The target was the antibiotic biosynthesis monooxygenase of Nocardia.

Target sequence: MPNIQLSAVIEIRPEFIADFERTVDDLTTAAAAEPGLLEYRIWRDRTDPHRFLILERYLDQQALDTHRALPTVQAFVTALPTWLAISSRAALHTTEEFGTIPLNTAVPTQS

Starting nanobody, numbered sequentially along the chain: EVQLVESGGGLVQAGGSLRLSCVASGISSTLYVMAWYRQPPGNERDWVATISSTEILYADSVKGRFTVSRDNAKNTLYLQMNSLEPEDTATYYCWDLLRFIWGQGTLVTVSS

Structure prediction before any mutation:
Amino acid sequence: MPNIQLSAVIEIRPEFIADFERTVDDLTTAAAAEPGLLEYRIWRDRTDPHRFLILERYLDQQALDTHRALPTVQAFVTALPTWLAISSRAALHTTEEFGTIPLNTAVPTQS
Amino acid sequence: EVQLVESGGGLVQAGGSLRLSCVASGISSTLYVMAWYRQPPGNERDWVATISSTEILYADSVKGRFTVSRDNAKNTLYLQMNSLEPEDTATYYCWDLLRFIWGQGTLVTVSS
């Protein structure tokens, strides 16, 4: 079964940065205990300290549904619209196969 | 492909009421966390209200005057606006947290 990957580029209003970071730290800590949550990572944009990339990867739809039902996640998603600036966006992707691509491989010329 | 379409805006006198609707099309799933924002002329969008499965939250400026509701069977989000003030003049947008999409907006003009 394909994994489910979510990515969101979000911008947080300056006055809510501390609230956002504290909540995400708590979510990231709790994520270690979710067996179907395969990756949960937050990056800050190098050029805009108020922009973040959130990357989540789930074993399957059941794992995603379980994550979304957690009280901590419910509290986060309820508060998030208050914190967001207008430029935020997200995407939902599914994959048929999960793996990594070596970064030191030359540009493929033979596919 | 998901689209949100706001409607119900218009010109209204101060103290009046309007009901805005936001219809989601092109989706088969229920609405999850939805919000209303507004953009006054020449200003940035401001948060107005959020509705989730557990709570409804309002900006201080609209508490007691605005009410959010939804009809999941119709994929429709509503904003009932009462006791309107000139400061409520704005283009109103609905927003879907799960998909991070916006509607096209509906203009509300409150005259004094």

All structures and binding changes described here were predicted by computation, and none was observed in an experiment.

The Y32K mutant, altered in the nanobody's CDR1, came out behind the starting design in the prediction. Tyr32 had rested against the target's Val77, and with lysine in its place the complex could not be modelled reliably. A flexible, charged side chain was probably a poor replacement for an aromatic ring beside this nonpolar residue. The starting design remained the parent sequence.

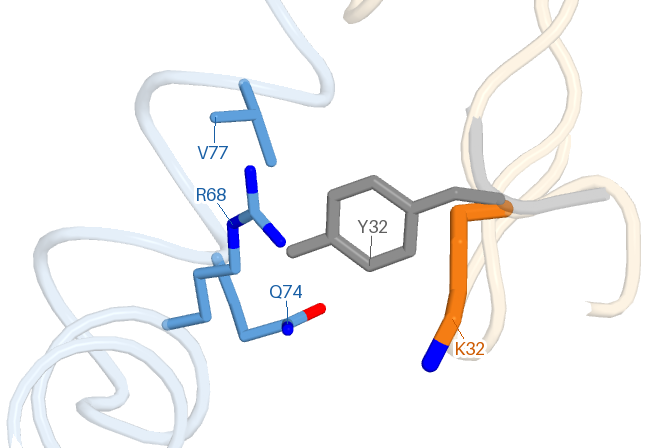
Y32K laid onto the parent's pose near Arg68, Gln74 and Val77, with the old side chain in gray, the new one in orange and target residues in blue. Only one of the repeated predictions is pictured each time, with dashes for its possible hydrogen bonds; a bond that most other predictions lack is treated as absent in the text.

A35Q, also in CDR1, fell far behind in the prediction and was dropped. Ala35 had only grazed the target's Pro81, and the mutant gave no dependable binding geometry. So light a contact need not mean spare room: the longer, polar glutamine may have crowded a site suited to a methyl group.

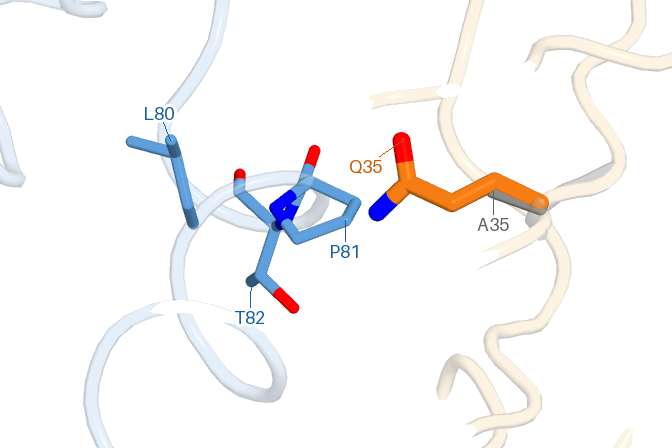
A35Q laid onto the parent's pose near target residues Leu80, Pro81 and Thr82.

A mutant combining V33T in CDR1 with L98I in CDR3 came out far behind in the prediction. In the parent sequence, Val33 had lain against the target's Val77 and Leu98 against its Arg68, but the mutant's placement was uncertain. Threonine put a hydroxyl at a nonpolar contact, while isoleucine moved a branch closer to the backbone. Either could have been responsible, and neither was kept.

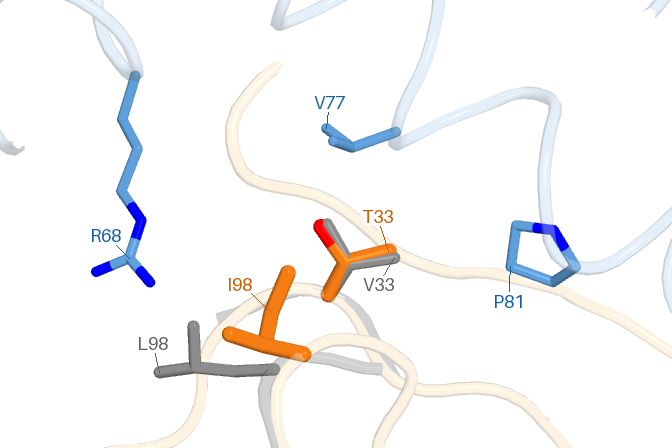
V33T and L98I laid onto the parent's pose near target residues Arg68, Val77 and Pro81.

With T50V in CDR2 and R99K in CDR3, the nanobody came out ahead in the prediction. Thr50 had only brushed the target's Thr78 and Pro81, whereas Val50 settled against both. Neither arginine nor lysine at binder position 99 held a steady contact. The binder's Tyr37 also gained contact with the target's Ile86, and its Thr54 with Gln74, while its Trp47 lost Pro81.

Exchanging a hydroxyl for a methyl group plausibly suited the proline ring, although the two substitutions were not tested separately. Both entered the parent sequence.

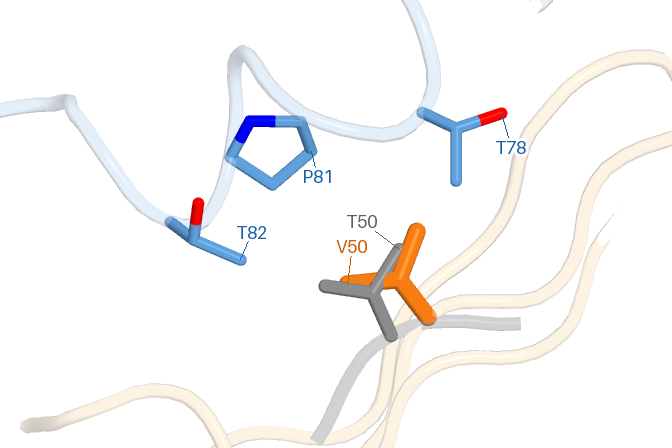
T50V beside target residues Thr78, Pro81 and Thr82.

L97V, in CDR3, put the mutant far ahead in the prediction and was carried forward. Leu97 had contacted the target's Val77, and the shorter valine met both Val77 and Pro81. In the binder's framework, Tyr37 exchanged its hydrogen bond to the backbone of the target's Pro81 for one to Ser87, and now lay against both residues instead of Ile86. The binder's Tyr32 lost its contact with Val77. These shifts suggested that a compact nonpolar side chain let the nanobody seat itself more favorably against the target helix.

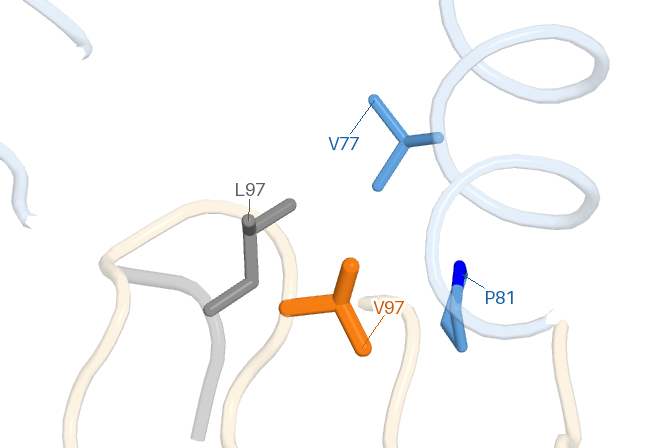
L97V beside target residues Val77 and Pro81.

The CDR2 mutant L57K came out about level with the parent sequence in the prediction and was not adopted. Lysine lay against the target's Thr78 as leucine had, presumably using the hydrocarbon part of its side chain. The binder's Phe100 lost contact with the target's Ala8 and Leu80, at no evident cost.

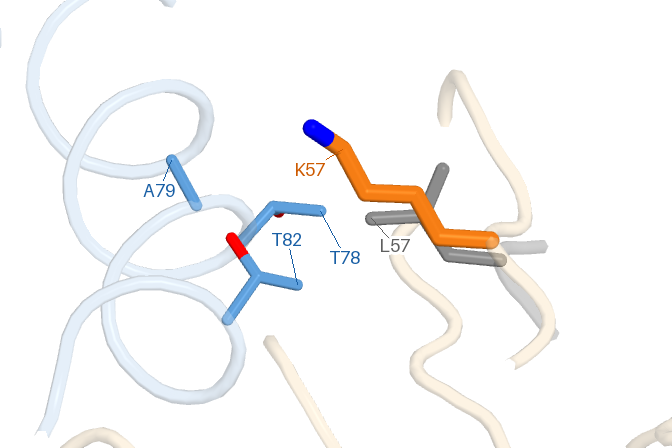
L57K beside target residues Thr78, Ala79 and Thr82.

V97D left the nanobody behind in the prediction. Aspartate formed a salt bridge with the target's Arg68 but gave up valine's contacts with Val77 and Pro81. The binder's Tyr37 returned from the target's Ser87 to its hydrogen bond with the Pro81 backbone, Trp47 lost contact with Pro81, and Ser53 gained a hydrogen bond to Gln74. Charged groups are costly to strip of water, and the new ion pair apparently did not repay that cost and the lost nonpolar contacts. Val97 stayed.

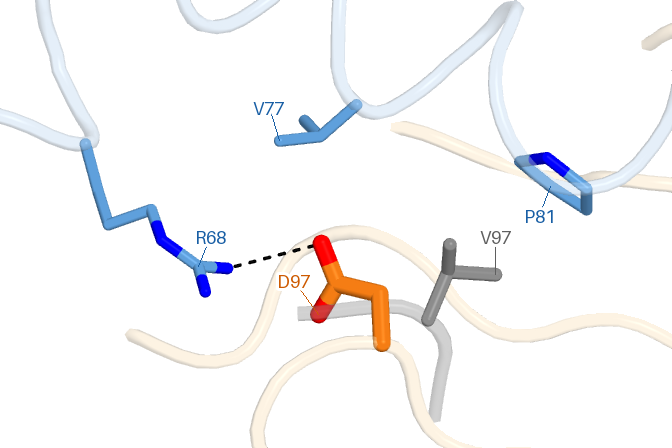
V97D beside target residues Arg68, Val77 and Pro81.

The CDR3 substitution F100Y came out far behind in the prediction and was discarded. Phe100 had occupied a hydrophobic site formed by the target's Leu80 and the strand residues Ala8, Ile10, Ala90, Ala91 and Leu92. Tyrosine retained only the contact with Ala90, and the binder's Tyr37 and Trp102 both lost the target's Ser87. The site seemed to offer neither room nor a polar partner for the added hydroxyl, so that a small chemical change displaced the whole ring.

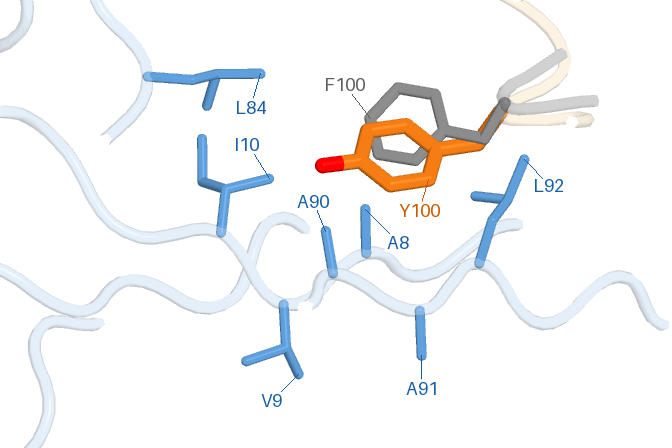
F100Y among target residues Ala8, Val9, Ile10, Leu84, Ala90, Ala91 and Leu92.

In CDR2, E55L finished behind the parent sequence in the prediction, so glutamate was retained. Both side chains lay against the target's Thr78, and the only other change was that the binder's Phe100 lost contact with the target's Leu80. That contact had also disappeared without penalty in L57K, so the contacts did not explain this result.

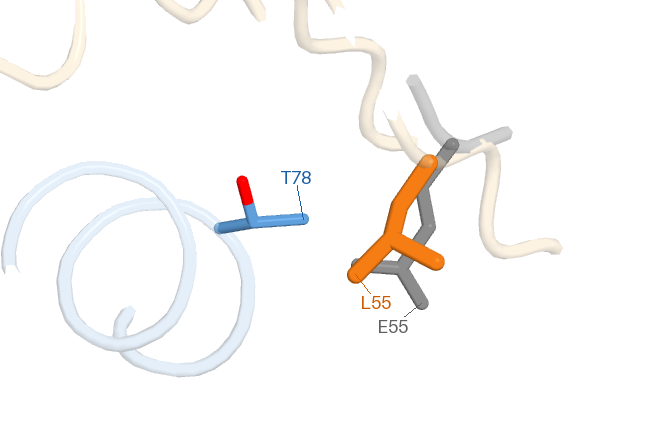
E55L beside target residue Thr78.

K99Y, in CDR3, came out neither ahead nor behind in the prediction. Lys99 had made only glancing contact with the target's Arg68 and Leu92, while tyrosine lay against Arg68. Aromatic rings often pair well with arginine, but any benefit here may have been offset by the cost of ordering a loosely held position. The parent sequence kept its lysine.

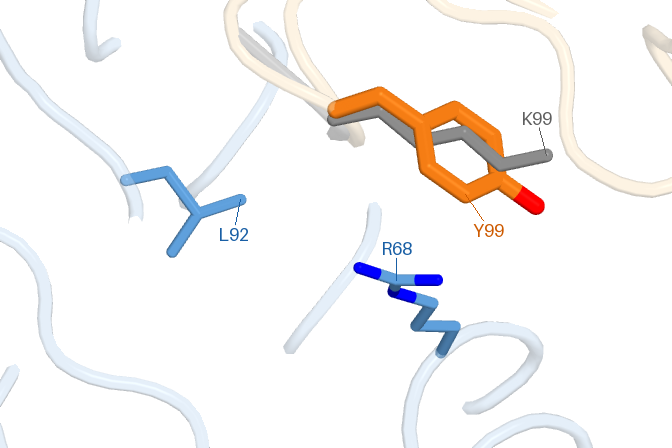
K99Y beside target residues Arg68 and Leu92.

Together, V33S in CDR1 and F100L in CDR3 dropped the mutant far behind in the prediction. Ser33 stayed against the target's Val77 and formed a hydrogen bond to its backbone, but lost valine's contact with Thr78. Leu100 reached only Leu92 in the target site that phenylalanine had filled. The binder's Tyr37 and Trp102 again parted from the target's Ser87, and gains elsewhere, including a hydrogen bond from the binder's Ser53 to Gln74, did not compensate.

Poor filling of the hydrophobic site was a plausible cause, in keeping with F100Y, but the serine's share could not be separated. Neither substitution was retained.

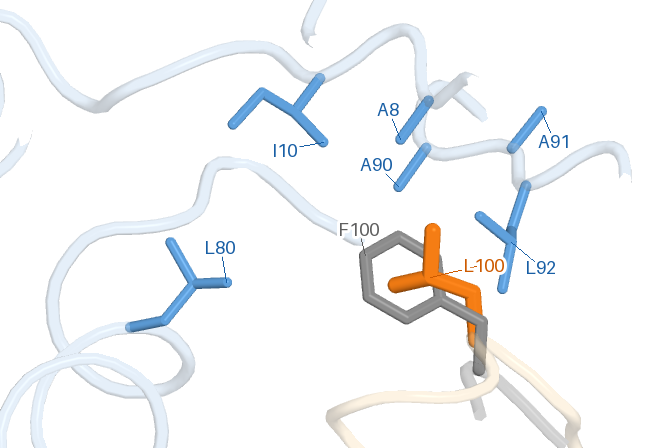
F100L among target residues Ala8, Ile10, Leu80, Ala90, Ala91 and Leu92.

The CDR2 mutant S52Q came out behind in the prediction and was set aside. Ser52 had lain just within reach of the target's Gln74 and Thr78, whereas glutamine contacted both and formed a hydrogen bond to Gln74. The backbone of the binder's Leu98 also gained a hydrogen bond to the target's Arg68, while the binder's Glu55 lost contact with Thr78. The added contacts gave no clear account of the setback, though the larger side chain may have disturbed the fit of CDR2 against the helix.

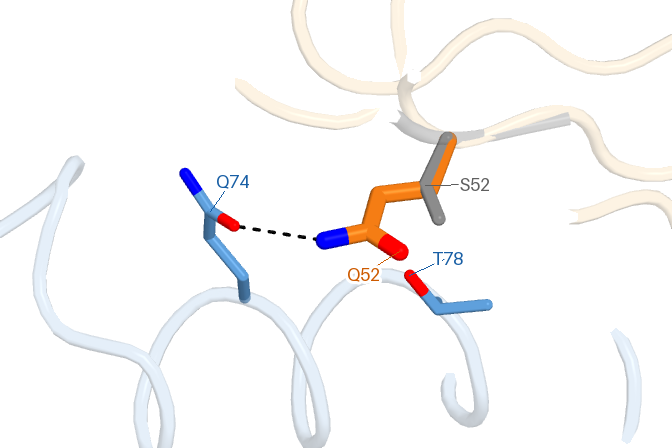
S52Q beside target residues Gln74 and Thr78.

L98F, in CDR3, moved the nanobody ahead in the prediction and became part of the parent sequence. Leu98 had contacted the target's Arg68 and Val77. Phenylalanine kept both and extended to Val73 and Gln74, while the binder's Ser53 gained a hydrogen bond to Gln74. The broad ring probably covered this helical surface more completely, offering a nonpolar partner to the valines and a flat face to the arginine.

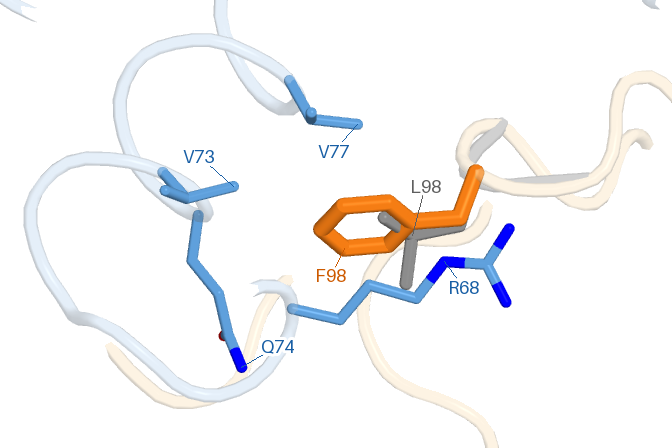
L98F beside target residues Arg68, Val73, Gln74 and Val77.

The CDR2 pair S52I and L57M came out far behind in the prediction, and both were dropped. In the parent sequence, Ser52 now formed a hydrogen bond to the target's Thr78, and Leu57 rested against the same residue. The mutant could not be placed on the target with confidence. Isoleucine, which added bulk and removed the hydroxyl, was the likelier cause, since position 52 had already fared poorly with glutamine and position 57 had tolerated lysine. Neither substitution was tested alone, however.

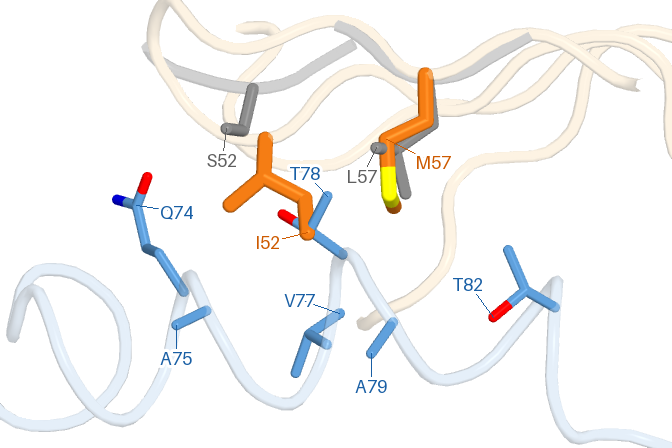
S52I and L57M laid onto the parent's pose near target residues Gln74, Ala75, Val77, Thr78, Ala79 and Thr82.

V33Y placed the mutant behind in the prediction. Valine in this CDR1 position had contacted the target's Val77 and Thr78. Tyrosine kept Val77, lost Thr78 and reached Gln74, with which it formed a hydrogen bond. Meanwhile the binder's Ser52, Ser53 and Tyr37 lost their hydrogen bonds to the target's Thr78, Gln74 and Ser87, respectively, and Tyr37 reverted to the Pro81 backbone. The large ring appeared to win its own bond at its neighbors' expense, and Val33 was kept.

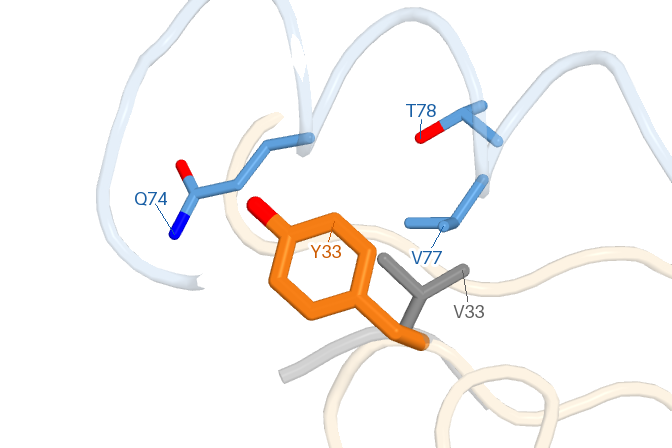
V33Y beside target residues Gln74, Val77 and Thr78.

For K99W, the prediction was essentially a tie with the parent sequence, which stayed unchanged. Tryptophan lay against the target's Leu64 and Arg68, where lysine had only skimmed Arg68 and Leu92. The binder's Phe98 gained a backbone hydrogen bond to Arg68 but lost contact with Gln74, and its Val33 lost Thr78. Gains and losses may have cancelled, and as with tyrosine, a ring at this CDR3 position brought no net advantage.

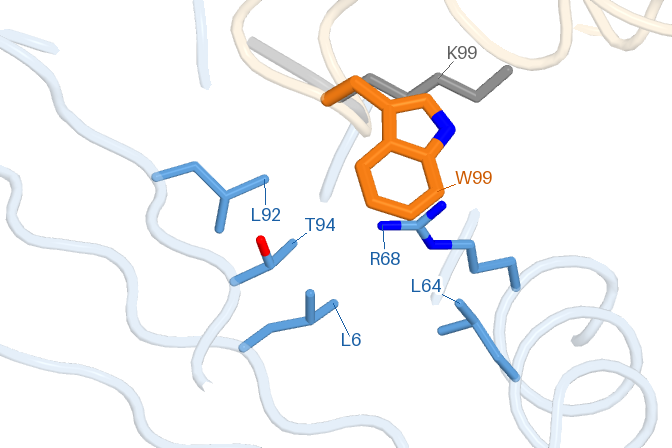
K99W beside target residues Leu6, Leu64, Arg68, Leu92 and Thr94.

V50R, in CDR2, came out far behind in the prediction and was not kept. Val50 had fitted against the target's Thr78 and Pro81, and the arginine mutant yielded no trustworthy model of the complex. A site that had accommodated threonine and valine probably lacked space for so long a side chain, and neither of those target residues could neutralize its charge.

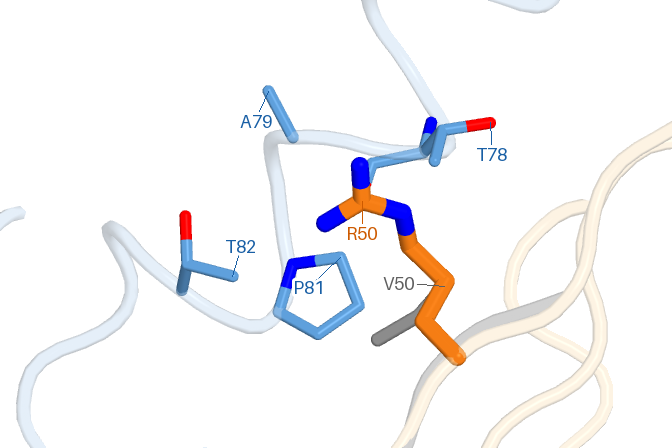
V50R laid onto the parent's pose near target residues Thr78, Ala79, Pro81 and Thr82.

The best design overall carried T50V, L97V, L98F and R99K. It came out far ahead of the starting nanobody in the prediction, with a confidently modelled interface.

Final sequence: EVQLVESGGGLVQAGGSLRLSCVASGISSTLYVMAWYRQPPGNERDWVAVISSTEILYADSVKGRFTVSRDNAKNTLYLQMNSLEPEDTATYYCWDVFKFIWGQGTLVTVSS

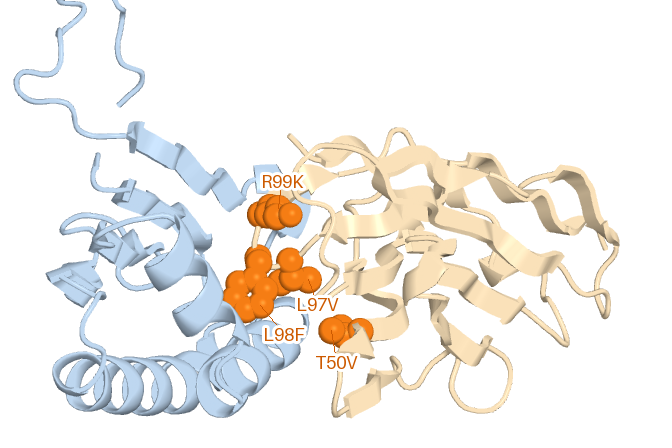
The whole final complex, with the target in pale blue, the nanobody in pale orange and side chains that differ from the start as orange spheres.

Against this target, the predictions favored closely fitted nonpolar side chains at two neighboring sites. The hydrophobic site around the target's Ala8, Ile10 and Ala90 to Leu92 was best served by phenylalanine at binder position 100. The helical surface bearing Val77, Thr78 and Pro81 suited compact valines at binder positions 33, 50 and 97, with a broader phenylalanine at 98 spanning the target's Arg68, Val73, Gln74 and Val77. A small residue was preferred at binder position 35, tyrosine over lysine at 32, and glutamate over leucine at 55.

Polar contacts supported this core in the final model: the binder's Ser52 with the target's Thr78, Ser53 with Gln74, Tyr37 with Ser87, and Asp46 in a salt bridge with Arg13. The binder's Trp47, Trp95 and Trp102 also lay against the target, though their importance was not tested. Binder position 99 tolerated varied side chains, and 57 accepted lysine, without predicted gain.

The predictions disfavored charge at binder positions 50 and 97, a hydroxyl on the ring at 100, and extra bulk at 33, 35 and 52. They also argued against accepting a new hydrogen bond or salt bridge at the price of an existing nonpolar fit.